Designing a minibinder for an IclR-type helix-turn-helix protein

Our target was an HTH iclR-type domain-containing protein from the bacterial order Hyphomicrobiales, possibly a single domain of the full protein.

Target sequence: MSRKAPTPHTVVEENYVKFQHEFLEFLYAHLVDMRVIFEGDLDALLIFISISRYYLRDERANPDMDEEALGDNRHLTLSRIAELTGIPRETARRKLKQLESKGLLEKGQHDNWRLVVQDGQPVIRTKYEPVWQRVMQRLVKLVRTLRADV

The site was mostly helical, with aromatic and aliphatic side chains bordered by charged ones. A 77-residue minibinder approached it with its first two helices.

Starting design: NILEEFEEVLEKAIRSKNMTFDSKDKVQAMAMALVFALFGWFAAESSGDDSETIEFLRDRAESILEDLKDFVDENAQ

A model of the two together, with the target as the first chain:
């Protein structure tokens, strides 16, 4: 039975579900890997990612930004982090202090929480290296799956 | 073909010993962009979209692949 027997709608629908499943498996495995870095603490992971967003934003737009003129919206205080993440304030405070004690975060001027950076790189990137290897290997698996369907 | 070249560049990046963390981040981002472009191209072909749409999506995916290959060649040793 050739694949030309099914209608075009059926073919698209079957391939879409397969792609959706493979993408979900990729996302799940990545979340598991990230959870390991944070010793099972998903709230700590979420807080860390929320701060990482500001690090990457600043790298992209730094010359045009007047951080001092923009007030609290430019500073990742405890209150702002709790608001952004939806994590209760006291829980967020404990997680920030834990991440600080591990050398991953620091509190700067104006109570601004930020990534600890060494030699121009966030120190977390050393812990991410095994995760990056696994992401790349999972992408190879995904590509091989796509090749088998083509 | 694009999928074979994609697999090869990913394998090259995996074997690299000298890529900086910033370059690794960029490789990951470009690879993910290519995955999404391939999904778009494959979906358009499977649904029978017009040839101009399919050609555009294919050309975008090929452009991302070539940029990824160039970046890995320059930044992985």
């Amino acid at each position: 039975m050739s694949r030309k027997a099914p209608t075009p709608h059926t073919v698209v629908e079957e391939n879409y579900v397969k792609f959706q499943h493979e993408f979900l498996e990729f996302l799940y495995a990545h979340l598991v890997d990230m959870r390991v870095i944070f010793e099972g603490d998903l709230d700590a992971l979420l807080i860390f990612i929320s701060i990482s967003r500001y690090y990457l934003r600043d790298e992209r737009a730094n010359p045009d930004m007047d951080e001092e003129a923009l007030g609290d919206n430019r500073h990742l205080t405890l209150s702002r982090i709790a608001e952004l993440t939806g994590i209760p304030r006291e829980t967020a405070r404990r997680k920030l202090k834990q991440l600080e004690s591990k050398g991953l975060l620091e509190k700067g001027q104006h109570d601004n929480w930020r990534l600890v950076v060494q030699d121009g790189q966030p120190v977390i990137r050393t812990k991410y290296e095994p995760v990056w290897q696994r992401v790349m290997q999972r992408l190879v698996k995904l590509v091989r799956t796509l090749r088998a369907d083509v | 073909n694009i999928l074979e070249e994609f697999e090869e560049v990913l394998e090259k990046a995996i074997r690299s010993k000298n890529m900086t963390f910033d370059s690794k981040d960029k490789v990951q981002a470009m690879a993910m962009a290519l995955v999404f472009a391939l999904f778009g191209w494959f979906a358009a072909e499977s649904s029978g979209d017009d040839s101009e749409t399919i050609e555009f999506l294919r050309d975008r995916a090929e452009s991302i692949l070539e940029d990824l290959k160039d970046f890995v060649d320059e930044n992985a040793q």

All structures and effects described here came from a prediction model, and real binding may differ. Each trial mutated the binder and compared the result with the best design so far, the reference.

Trial 1. Variant D25L+F42Y had higher predicted target affinity than the starting design. Both mutations lay in helix 2. The binder's D25 had formed a salt bridge with target R125, whereas leucine packed against target L56 and Y128. The binder's F42 had only grazed target F19 and V150, while tyrosine rested on target V12. The binder's F21 also gained contact with target P122, I124 and Y128. A nonpolar residue at 25 plausibly suited its greasy neighbours, although the pair could not be separated here. Both mutations were carried forward.

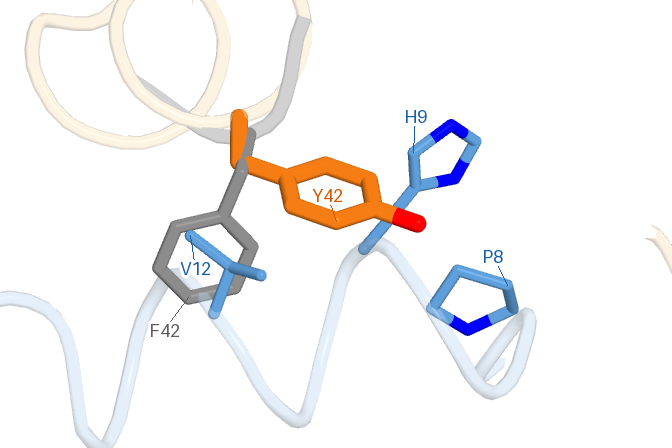
F42Y near target P8, H9 and V12, with the old binder laid onto the new pose, the old side chain gray, the new one orange and target residues blue. The close-ups each come from a single predicted structure, whose polar contacts are dashed; the discussion ignores those that don't recur across predictions.

Trial 2. Next to the reference, the S46A variant was predicted to bind about equally well. Far along helix 2, the serine had brushed target E13 and Y16, and alanine brushed only E13. The hydroxyl apparently contributed little, and the reference stood.

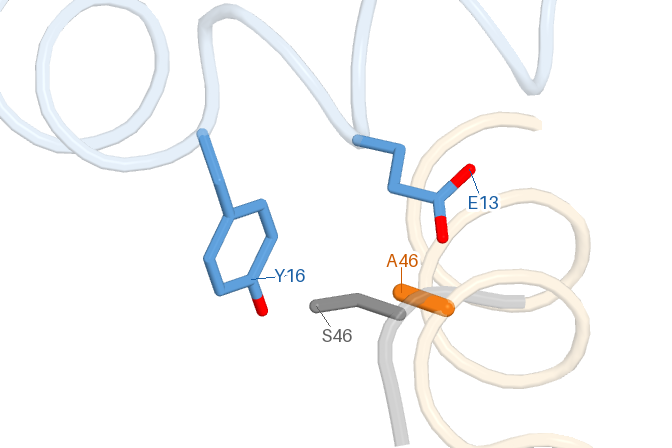
S46A beside target E13 and Y16.

Trial 3. The F21I variant was modelled as a weaker binder than the reference. At the start of helix 2, the phenylalanine had nestled among target P122, I124, R125 and Y128. Isoleucine hardly reached target R125 and E129, and the binder's D22 and L25 lost their contacts with target Y55 and L56, respectively. A short, branched side chain probably could not fill the space the flat ring had occupied, so F21 stayed.

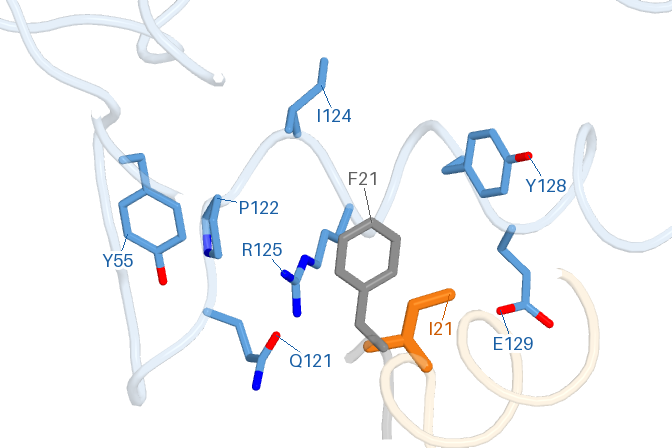
F21I among target Y55, Q121, P122, I124, R125, Y128 and E129.

Trial 4. Under E11Y, predicted binding was essentially unaffected. This helix 1 glutamate had formed a salt bridge with target R144. Tyrosine hydrogen-bonded to the same arginine and leaned on target V140. The exchange looked roughly even, and it was not kept.

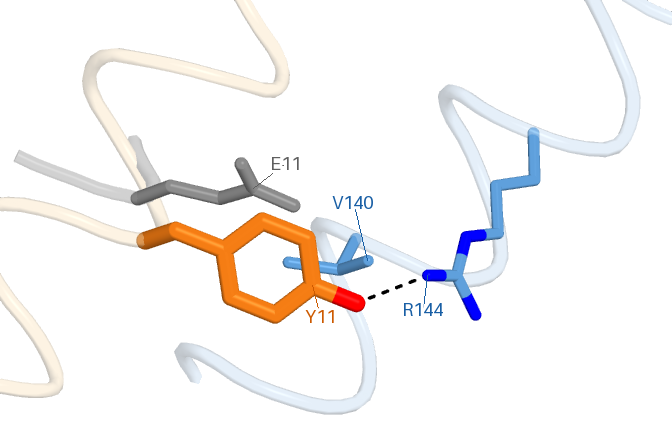
E11Y with target V140 and R144.

Trial 5. Variant Y42K had a predicted affinity similar to that of the reference. The tyrosine had lain against target V12, while lysine found no lasting partner. Y42 remained, but its contact seemed dispensable, which pointed to D25L as the likelier source of the gain in trial 1.

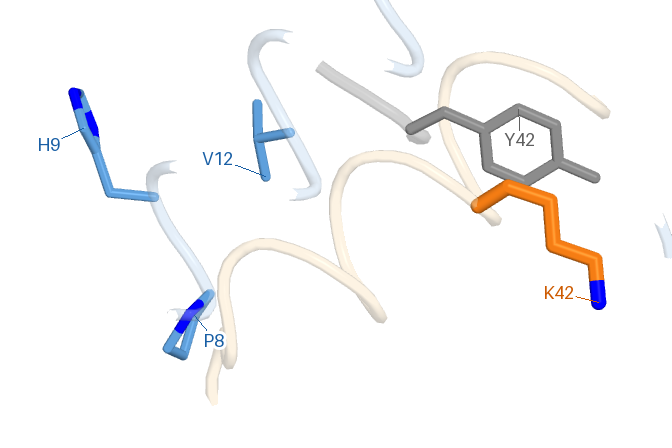
Y42K near target P8, H9 and V12.

Trial 6. Compared with the reference, F21L+K24H was expected to bind worse. Leucine at 21 still touched target P122, R125 and Y128 and made a backbone hydrogen bond with target Q121, but it missed I124. Histidine at 24, also in helix 2, preserved the contacts with target E129 and W132 except for the lysine's salt bridge to E129. Either the lost ring or the lost charge could have been responsible, and neither mutation was adopted.

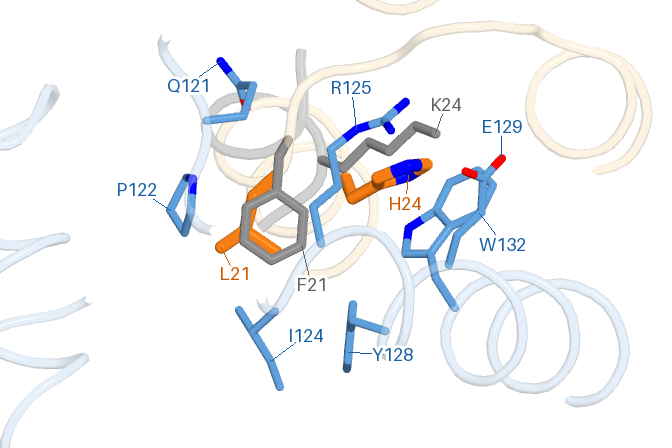
F21L+K24H with target Q121, P122, I124, R125, Y128, E129 and W132.

Trial 7. The D22R variant was predicted to be a stronger binder than the reference. Early in helix 2, the aspartate had touched and hydrogen-bonded to target Y55, and in the starting design it had sat near the like charge of target E59. Arginine still lay against Y55, hydrogen-bonded to its backbone, and reached E59 to form a salt bridge. A long, positive side chain plausibly suited this acidic edge better. This design became the reference.

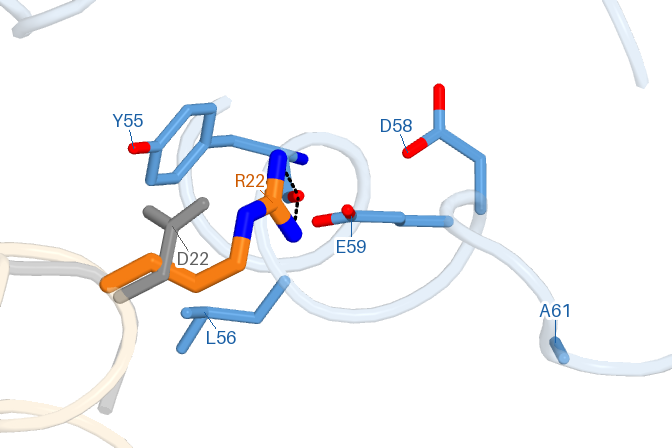
D22R with target Y55, L56, D58, E59 and A61.

Trial 8. Under F39G, computed binding hardly changed. The helix 2 phenylalanine had covered target Y16, F19 and Q20, and glycine left only glancing contact with the first two. The binder's Y42 picked up Y16, perhaps compensating, though the contacts did not fully explain why losing a whole ring cost so little. F39 was retained.

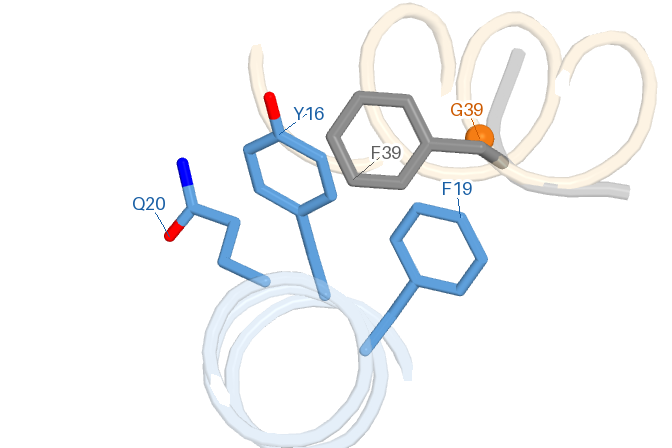
F39G facing target Y16, F19 and Q20.

Trial 9. Variant S46A, now made alongside R22, had much the same predicted affinity as the reference. Serine had rested on target Y16, and alanine rested on target E13 instead. Either small residue seemed adequate here, and serine stayed.

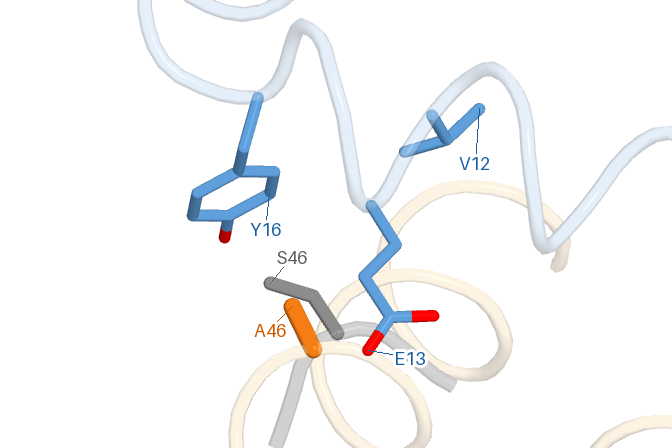
S46A near target V12, E13 and Y16.

Trial 10. Next to the reference, G40D+A43G was modelled to bind about as well. Both mutations were in helix 2. Position 40 had no persistent target contact as either glycine or aspartate. Removing the methyl group at 43 loosened its contact with target Y16, which the binder's Y42 again picked up. The reference was unchanged.

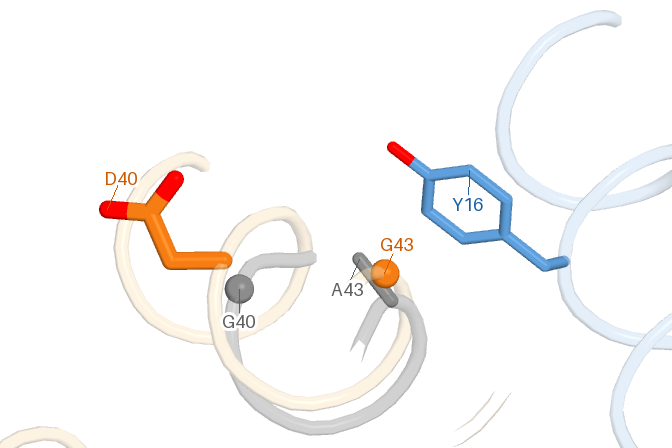
G40D+A43G with target Y16.

Trial 11. The A43G variant alone was no different from the reference in predicted binding. Again glycine scarcely reached target Y16, while the binder's Y42 gained that contact and its F39 gained target F23. The neighbours may have made up for the missing methyl group. A43 was kept.

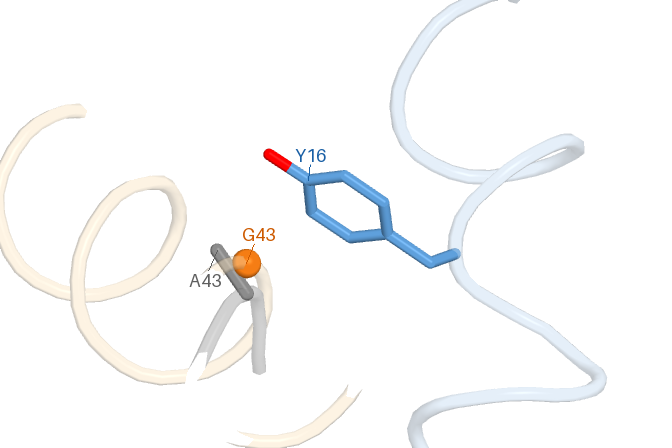
A43G beside target Y16.

Trial 12. Under I14L, expected binding stayed about the same. The helix 1 isoleucine had packed against target M136 and Q137, and leucine kept both while adding target Q133. This patch seemed to accept either aliphatic shape, and the mutation was set aside.

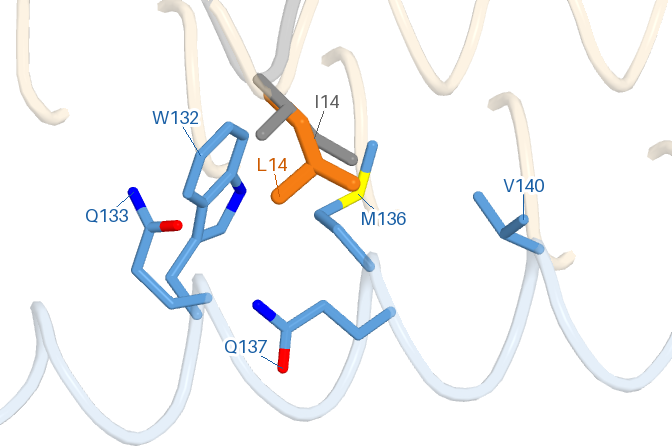
I14L with target W132, Q133, M136, Q137 and V140.

Trial 13. Variant L57H was close to the reference in predicted affinity. The position lay in helix 3, where neither leucine nor histidine held any contact with the target, so there was little at the interface to gain or lose. L57 remained.

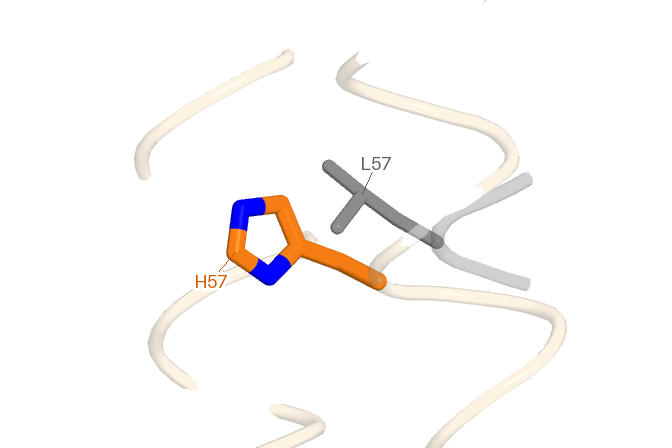
L57H, with no target residue close enough to be drawn.

Trial 14. Against the reference, F21W+L25D was predicted to bind far worse. Tryptophan at 21 touched target Q121, P122 and R125, but lost the phenylalanine's packing with I124 and Y128 and its backbone hydrogen bond with Q121. Aspartate at 25 restored the salt bridge to target R125 while giving up target L56 and Y128. The binder's R22 also lost its hold on target Y55 and its packing against E59. A bulkier ring and a charge beside nonpolar surface may together have unsettled this cluster, though their shares were unknown. The reference stood.

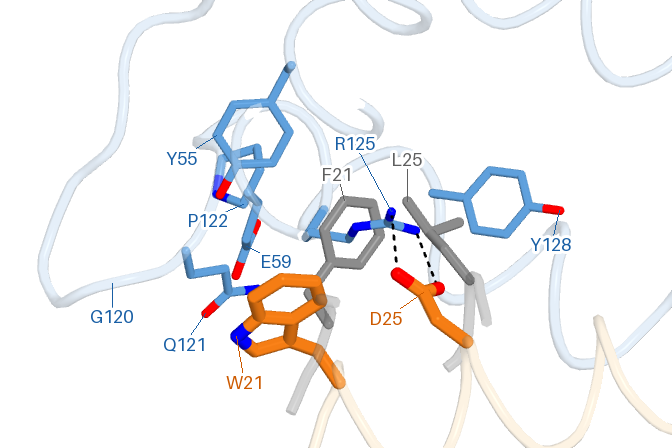
F21W+L25D among target Y55, E59, G120, Q121, P122, R125 and Y128.

Trial 15. The E11L+F39G variant was computed to be about as strong a binder as the reference. Leucine at 11 kept the glutamate's contact with target V140 but could not form its salt bridge with R144. Glycine at 39 again gave up most contact with target Y16, F19 and Q20, and the binder's Y42 met Y16. In line with trials 4 and 8, neither original side chain looked essential, although both stayed.

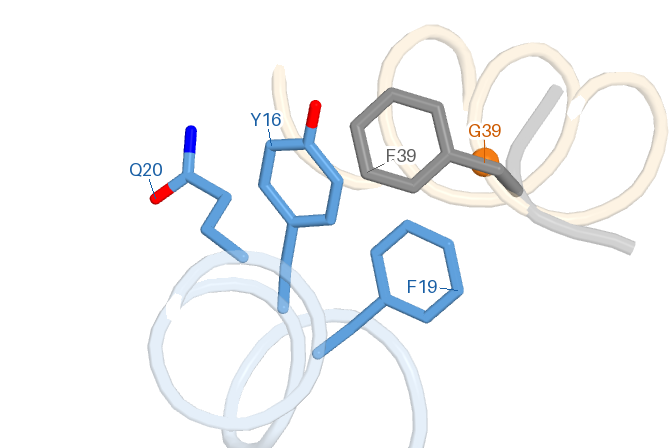
F39G, one of the two mutations, facing target Y16, F19 and Q20.

Trial 16. Under L10D+R22A, predicted binding was largely unaffected. In helix 1, L10 had packed against target L139 and V140, while aspartate touched M136 and V140. The binder's F6 gained target L139 and V140, and its E7 lost a salt bridge with target R147. Alanine at 22 surrendered the arginine's contacts with target Y55 and E59 and only skimmed L56. The contacts did not explain this tolerance. Possibly part of the benefit of D22R had come simply from removing a negative charge. Neither mutation was kept.

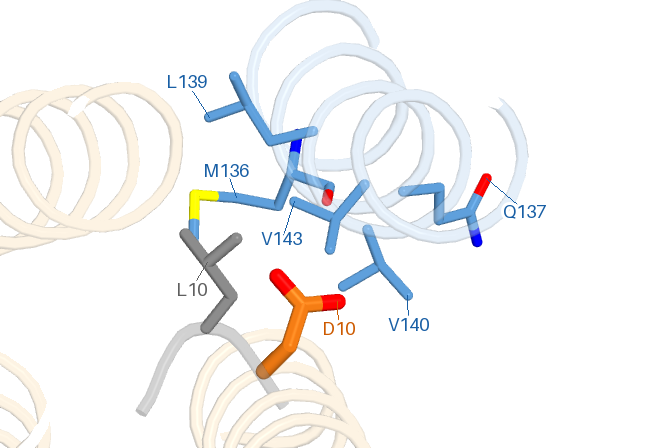
L10D, one of the two mutations, with target M136, Q137, L139, V140 and V143.

The best design overall came from trial 7 and carried D22R+D25L+F42Y. It was predicted to bind far better than the starting design, with a confidently modelled interface.

Final design: NILEEFEEVLEKAIRSKNMTFRSKLKVQAMAMALVFALFGWYAAESSGDDSETIEFLRDRAESILEDLKDFVDENAQ

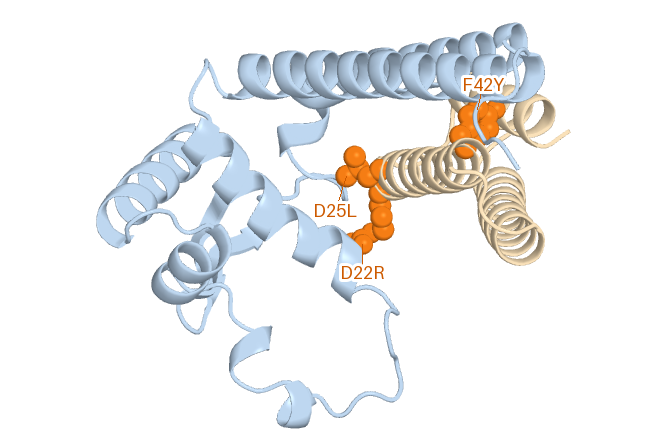
The final complex, with the target pale blue, the binder pale orange and the side chains that differ from the start as orange spheres.

What, then, did this target want? Above all, the predictions favored a close fit at the start of the binder's helix 2. They favored phenylalanine at 21, against target P122, I124, R125 and Y128, and leucine at 25, against target L56 and Y128, although leucine was never tested in isolation. At 22 they preferred arginine to aspartate near target Y55 and E59, with alanine tolerated in one paired trial. Lysine at 24 met target E129 and W132, but its own contribution remained unresolved.

The binder's V27, Q28, M32, V35 and F36 continued the interface along helix 2. In helix 1, L3 and F6 covered target V143, and E7 paired with target R144 and R147. None of these was varied. Binder positions 10, 11, 14, 39, 40, 42, 43, 46 and 57 tolerated the substitutions tried, even where visible contacts disappeared.

The predictions argued against aspartate at 22, probably against aspartate at 25, and against replacing the phenylalanine at 21. Every variant that changed that ring was modelled to bind less well, though only isoleucine was tested alone.